Our target was a type VI secretion lipoprotein from Desulfocurvibacter africanus, of the VC_A0113 family, or possibly one domain of it.

The target sequence: MASYSIPIWFFLLPLIVGCGGKSGSVIWSHAKDAISLEIVADGSLNQYAGEPHTLALCVHQLSDPDKFGELSGTPSGVLALLKCDSFDASVSGYRRIVAQPGEQKILFLDRAENARFIGISAGYYNVNPAQATRLFEIPIDEHKQGYIPFFRDTVRQPGRLKINLLLDPQEIQDVGGD

The site combined strand residues, including Ala56, Tyr94, Arg96 and Val98, with helical Leu79, Leu82 and Lys83. Loops supplied Thr54, Cys84, Gln100 and the stretch from Gly123 to Val127.

We began with this 64-residue minibinder: MLFLLNLDKEKVKKYAKKYDPENNTYHFEIEGEDFDVIEHNGKFYVLAFGFTRKELEELFKDFQ

Computed backbone of the complex, before any changes:
């Protein structure tokens, strides 16, 4: 006696409009270990009174860079960044990092939902805003999705970001071309 | 600025006003001033600006 299961589970689930956006649409989702941060600290790190000292840093994940940029323009703004908290609605995440003189390490951070930029502030004793902060943009990757020729879209999503922080005695080293 | 202080972990946990697990940071208020106390590798660092080491050691003496 053969029993035919009627595939009631073939009722069409509503098509979830997941990644249906055109080429300009980005899905700013959380991603595990999507940010790598290599830290190389000088042996004379944060030197004052003739001695190297431990350095506090804050890594902010940001949906919008404008407030971070404003705060990084003054010594008092940098102090506010170094509280390492949610200074406004643009902050998607934050993480304090402690670096020792001569330390070399790599950290992997989860990318927060809605994060588009990474702002880094460093608590040097002699605060120089232009040399104590850095801002990085999270890259965007593209790929094609869908089997049906008329419905294949380019899907854009945040990619991995690798940051190399060279911590000089009094400043974050400028990592740009020389 | 970070100052390494010799603080007792149980007192830090007991008397901190607030704990931020994301940053492993204990928030203190002492004499109307706010301080962040960061635990890193079993050591305690006070993040403070406008204070000397000696002033911080005095402010935190009851938590050593």
């Amino acid at each position: 006696m053969a029993s035919y299961s009627i595939p009631i589970w073939f009722f069409l689930l509503p098509l979830i409009v997941g990644c249906g956006g055109k080429s300009g649409s980005v899905i700013w989702s959380h991603a595990k270990d999507a940010i790598s941060l290599e830290i190389v600290a000088d042996g004379s790190l944060n030197q004052y009174a003739g001695e190297p000292h431990t350095l506090a840093l804050c890594v902010h994940q940001l949906s919008d860079p404008d407030k971070f940029g404003e705060l990084s323009g003054t010594p008092s703004g940098v102090l506010a960044l170094l509280k390492c908290d949610s200074f406004d609605a643009s902050v998607s995440g934050y993480r304090r990092i402690v670096a020792q003189p001569g330390e070399q390490k790599i950290l992997f951070l989860d990318r927060a939902e809605n994060a588009r930029f990474i702002g880094i502030s460093a608590g040097y004793y002699n605060v120089n805003p232009a040399q104590a902060t850095r801002l990085f943009e999270i890259p965007i990757d593209e790929h094609k999705q869908g089997y049906i020729p008329f419905f294949r879209d380019t899907v854009r999503q945040p990619g991995r970001l690798k940051i190399n922080l060279l911590l000089d005695p009094q400043e974050i080293q400028d990592v740009g071309g020389d | 600025m970070l100052f390494l202080l010799n603080l007792d972990k149980e007192k830090v946990k007991k008397y901190a006003k607030k704990y931020d697990p994301e940053n492993n940071t204990y928030h203190f208020e002492i004499e109307g001033e706010d301080f962040d106390v960061i635990e890193h590798n079993g050591k305690f660092y006070v993040l403070a600006f406008g204070f000397t080491r000696k002033e911080l050691e005095e402010l935190f003496k009851d938590f050593q």

Every structure and outcome you'll meet here was computed, and none was tested at the bench. Each design changed the best binder so far, which I'll call the baseline.

## Design 1: position 40

His40→Gln on the binder: predicted binding went down against the baseline. The histidine, on the binder's fourth strand, had rested against the target's Val98. With glutamine, no reliable complex emerged. Perhaps a flat ring covered that valine better than a flexible amide could.

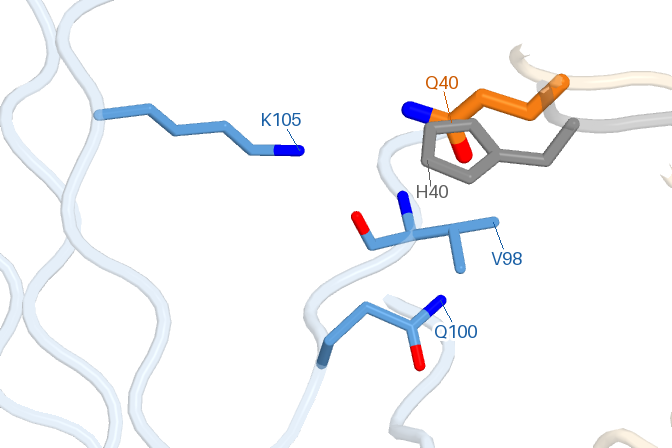
His40→Gln near the target's Val98, Gln100 and Lys105, with the old side chain gray, the new one orange and target residues blue. These views use one predicted model apiece and draw its polar contacts as dashes; a bond that most other predictions lack is treated as absent in the text.

## Design 2: position 38

The Ile38→Ala variant, set against the target, showed a loss in predicted affinity. On that same strand, the isoleucine had leaned on the target's Arg96, and without it the docking became uncertain. Arginine has a greasy stem, which alanine was probably too short to reach.

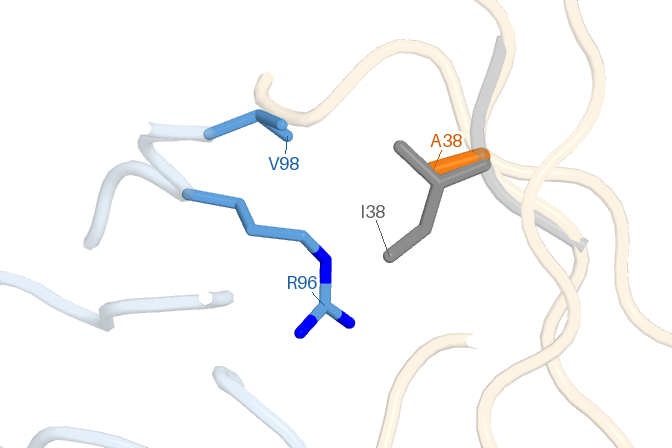
Ile38→Ala, overlaid on the earlier pose, near the target's Arg96 and Val98.

## Design 3: positions 2, 20 and 47

Given Leu2→Met/Asp20→His/Leu47→Phe, modelled binding dropped sharply. The binder's Leu2 had sat against the target's Thr54 and Ala56, Asp20 had lacked a steady partner, and Leu47 had only grazed the target's Ala56, Leu82 and Arg96. The variant had no convincing placement, and we couldn't single out a cause.

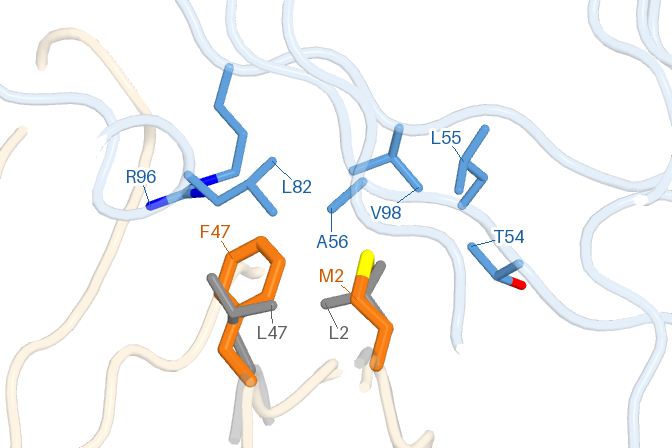
Leu2→Met/Leu47→Phe, overlaid on the earlier pose, with the target's Thr54, Ala56, Leu82 and Arg96.

## Design 4: position 23

With Asn23→Trp included, the binder was expected to fall far short of the baseline. This loop asparagine had hydrogen-bonded to the target backbone at Cys84 and Arg96 while nestling against Tyr94 and Arg96. Tryptophan left the binding mode unresolved, plausibly because its bulky ring could neither fit there nor reproduce those bonds.

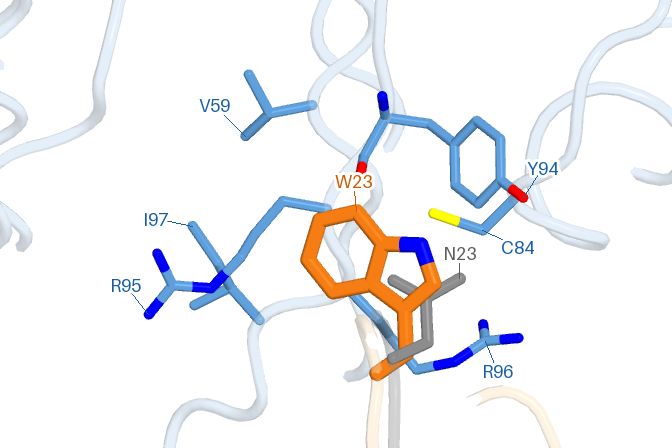
Asn23→Trp, overlaid on the earlier pose, among the target's Cys84, Tyr94 and Arg96.

## Design 5: position 38

Note that Ile38→Lys was expected to weaken the complex greatly. The isoleucine's contact with the target's Arg96 gave way to no dependable arrangement. Lysine had the length alanine lacked, but it presumably brought a positive charge up against another.

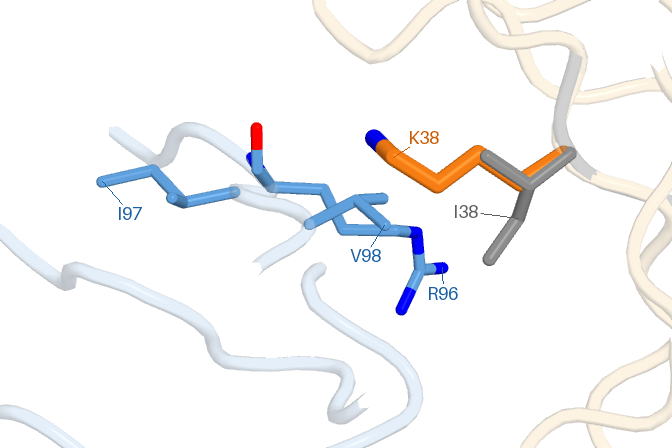
Ile38→Lys, overlaid on the earlier pose, near the target's Arg96 and Val98.

## Design 6: position 23

Asn23→Leu on the binder took predicted binding below the baseline. Again, the complex was poorly defined. Leucine is close to asparagine in shape but cannot hydrogen-bond through its side chain, suggesting that the bonds to the target's Cys84 and Arg96 backbone mattered beyond filling space.

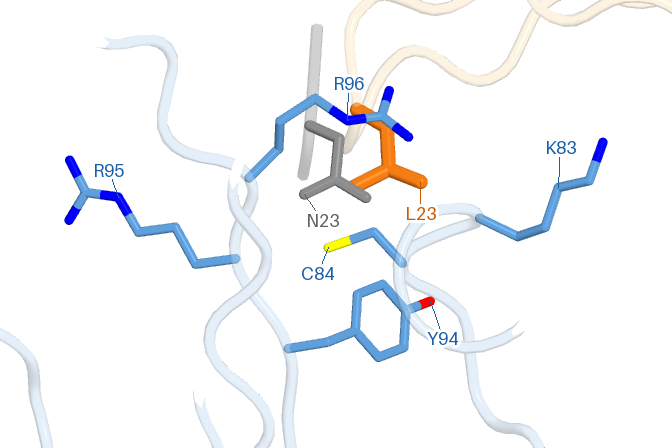
Asn23→Leu beside the target's Cys84, Tyr94 and Arg96.

## Design 7: position 47

The Leu47→Gln variant brought a gain in computed affinity. On the binder's fifth strand, leucine had only skimmed the target, whereas glutamine hydrogen-bonded to the backbone of the target's Leu82. A loose hydrophobic contact had apparently been traded for a well-aimed polar one. This became the baseline.

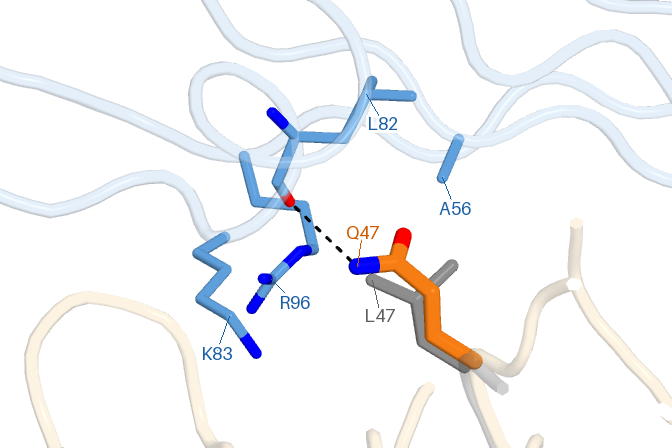
Leu47→Gln with the target's Ala56, Leu82, Lys83 and Arg96.

## Design 8: positions 22, 25 and 49

Given Glu22→His/Thr25→Gln/Phe49→Tyr, predicted binding rose. In a binder loop, His22 kept the glutamate's contact with the target's Tyr94 and added a hydrogen bond to its backbone. On the third strand, Gln25 preserved threonine's bond to the target's Arg96 and also reached the backbone of Lys83.

In another loop, the binder's Tyr49 still lay against the target's Leu79 and Val127, gave up Leu82, and bonded to the backbone of Gly123 and Tyr124, presumably through its new hydroxyl. Meanwhile, the binder's Asp36 lost its salt bridge to the target's Arg96. The new backbone bonds may have outweighed that, though no single change could take the credit. All three joined Gln47 in the baseline.

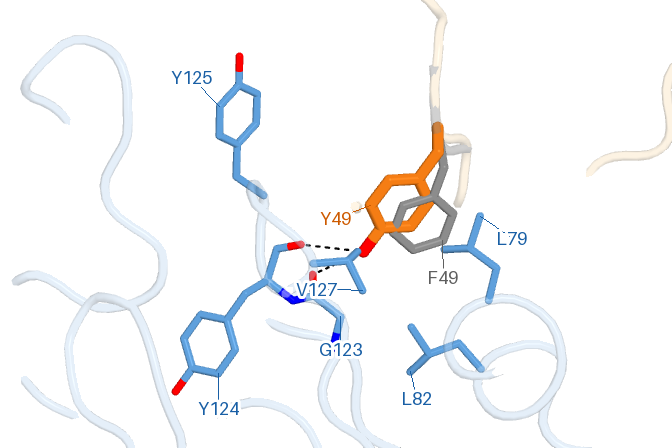
Phe49→Tyr among the target's Leu79, Gly123, Tyr124 and Val127.

## Design 9: position 47

Carrying Gln47→Tyr, the binder was predicted to trail the baseline badly. By then, the glutamine was hydrogen-bonding to the target's Arg96 as well as the Leu82 backbone. Tyrosine pressed against Ala56 and Leu82 but made neither bond. As with the original leucine, nonpolar contact seemed a poor substitute for the amide.

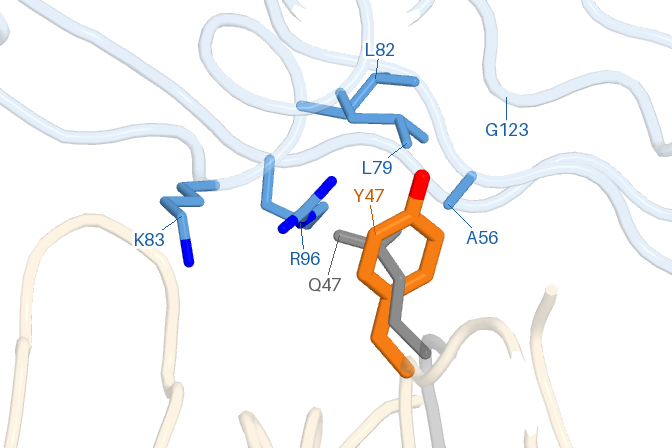
Gln47→Tyr with the target's Ala56, Leu82 and Arg96.

## Design 10: position 2

Leu2→Glu, you'll note, was expected to leave the complex much weaker. On the binder's first strand, leucine had covered the target's Thr54 and Ala56, and glutamate yielded no trustworthy docking. Those residues offered nothing to offset a negative charge, so burying one was probably costly.

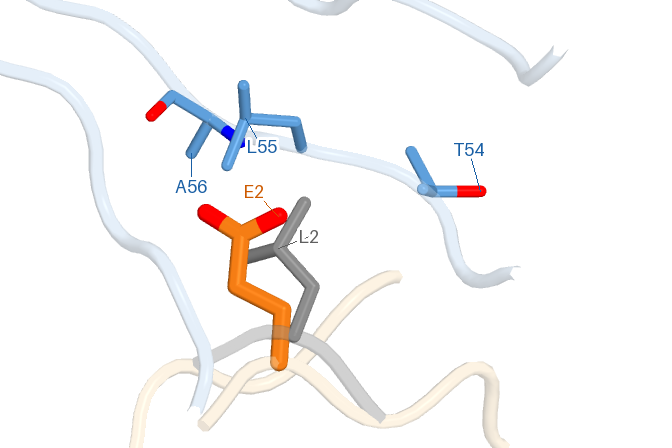
Leu2→Glu, overlaid on the earlier pose, near the target's Thr54 and Ala56.

## Design 11: positions 2, 36 and 40

Leu2→Trp/Asp36→Thr/His40→Asn on the binder sent modelled binding far below the baseline. This replaced the residues resting on the target's Thr54, Ala56 and Val98, along with an aspartate that merely brushed Lys83. No clear binding mode remained. Crowding by tryptophan or loss of the histidine ring could have contributed, but we couldn't separate them.

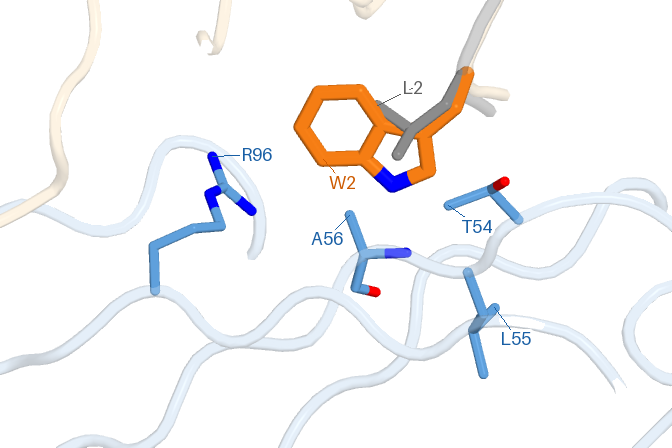
Leu2→Trp, overlaid on the earlier pose, with the target's Thr54, Ala56 and Arg96.

## Design 12: position 23

The Asn23→Asp variant showed a large loss in predicted affinity. Asparagine's bonds to the target backbone at Cys84 and Arg96 gave way to an uncertain complex. Aspartate is nearly the same size, but it is charged and cannot donate a side-chain hydrogen bond. Taken with leucine and tryptophan, that pointed to a need for the compact amide itself.

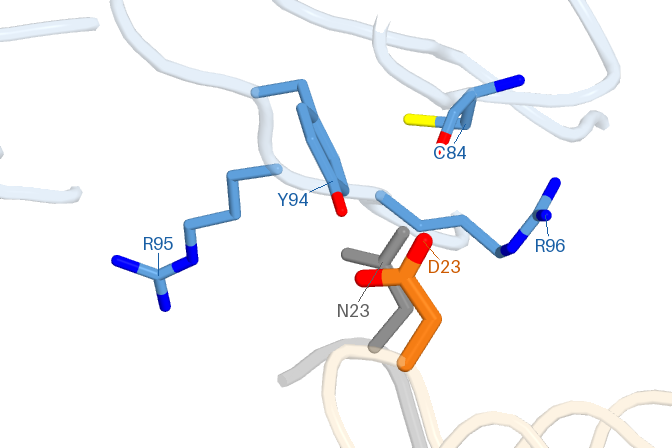
Asn23→Asp beside the target's Cys84, Tyr94 and Arg96.

## Design 13: position 2

Given Leu2→Met, this time alone, computed binding dropped. Methionine touched the target's Thr54 and Ala56 just as leucine had, yet the binder's Gln47 lost its bond to the target's Leu82 backbone. The longer side chain may have nudged the binder out of position.

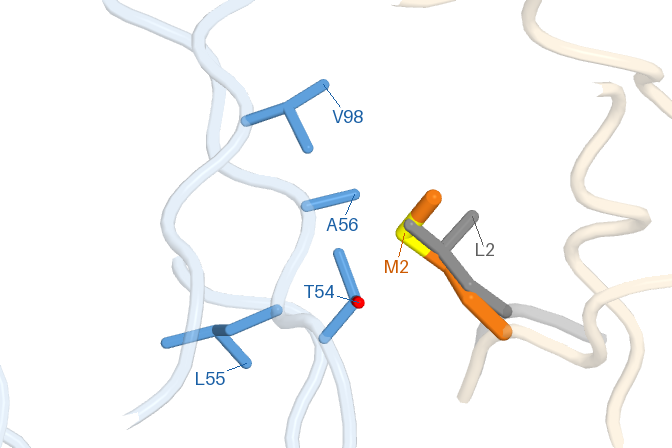
Leu2→Met near the target's Thr54 and Ala56.

## Design 14: position 20

With Asp20→Glu in place, the binder was expected to underperform the baseline by a wide margin. The aspartate, on the second strand, had only lightly touched the target's Cys84 and Tyr94, yet glutamate left the binder without a credible placement. Such faint contacts didn't explain so large an effect.

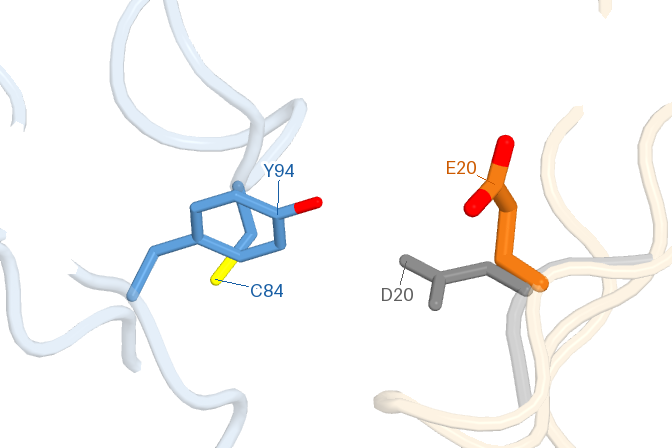
Asp20→Glu near the target's Cys84 and Tyr94.

## Design 15: position 2

Note that Leu2→Val was expected to strengthen the complex greatly. Valine kept the contact with the target's Thr54 and let go of Ala56. Elsewhere, the binder's Met1 gained a backbone-to-backbone hydrogen bond with the target's Gly123, and Gln47 settled against the target's Leu82. A shorter, strand-friendly side chain may have let the binder sit closer, which would also fit methionine's result. Valine entered the baseline.

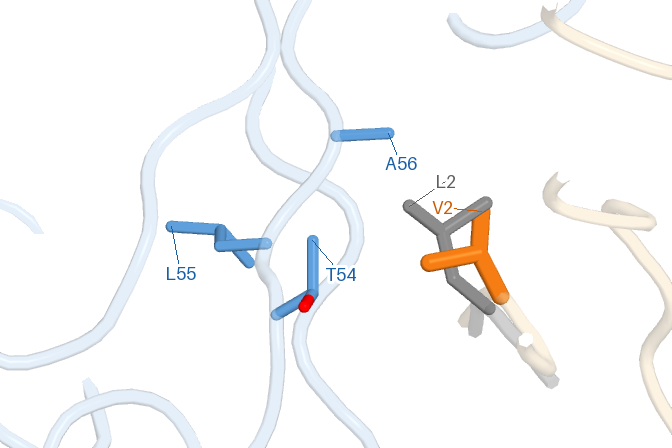
Leu2→Val near the target's Thr54 and Ala56.

## Design 16: position 45

Tyr45→Glu on the binder put predicted binding far below the baseline. This fifth-strand tyrosine had lain against the target's Thr54 and hydrogen-bonded to Gln100. With glutamate, the complex couldn't be placed with confidence. The ring probably provided both cover and reach that a shorter, charged side chain lacked.

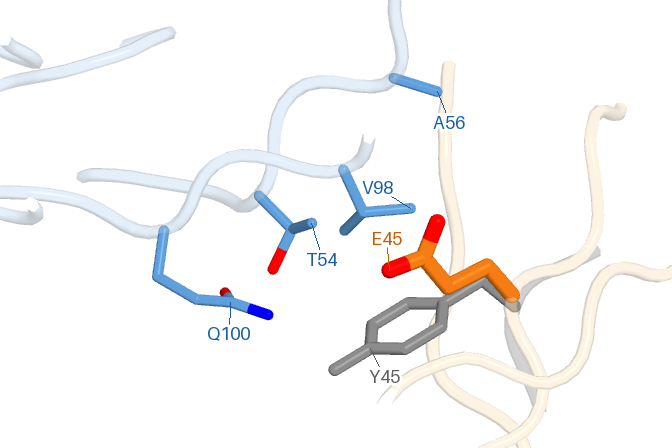
Tyr45→Glu, overlaid on the earlier pose, with the target's Thr54 and Gln100.

## What the target asked for

The best binder was design 15, carrying Leu2→Val/Glu22→His/Thr25→Gln/Leu47→Gln/Phe49→Tyr. Its predicted binding was far better than the starting design's, and its interface was confidently modelled.

Its sequence: MVFLLNLDKEKVKKYAKKYDPHNNQYHFEIEGEDFDVIEHNGKFYVQAYGFTRKELEELFKDFQ

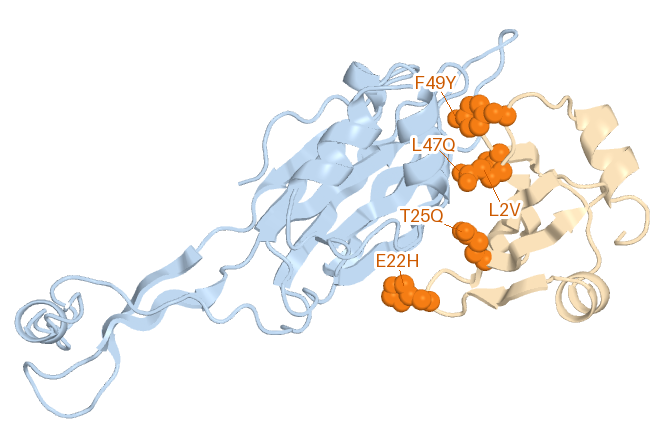
The whole final complex, with the target pale blue, the binder pale orange and side chains that differ from the start as orange spheres.

So what should you take away? The predictions favored polar side chains that reached the target's backbone. The binder's Asn23 bonded there at Cys84 and Arg96, and Gln47 at Leu82, and each beat every alternative tried. His22, Gln25 and Tyr49 followed the same theme, though they were only tested together. The target's Arg96 was a hub, also bonding to the binder's Gln25 and Gln47 and supporting Ile38.

Around that network, the predictions favored a small, branched hydrophobic residue at binder position 2, a substantial nonpolar one at 38, histidine at 40 over the target's Val98, and tyrosine at 45 between the target's Thr54 and Gln100. They also favored keeping the short aspartate at 20, which in the best design hydrogen-bonded to the target's Tyr94.

Finally, they argued against negative charge at binder positions 2, 23 and 45, positive charge at 38 beside the target's Arg96, and large rings at 23 or 47, where an amide seemed to suit the target's backbone best.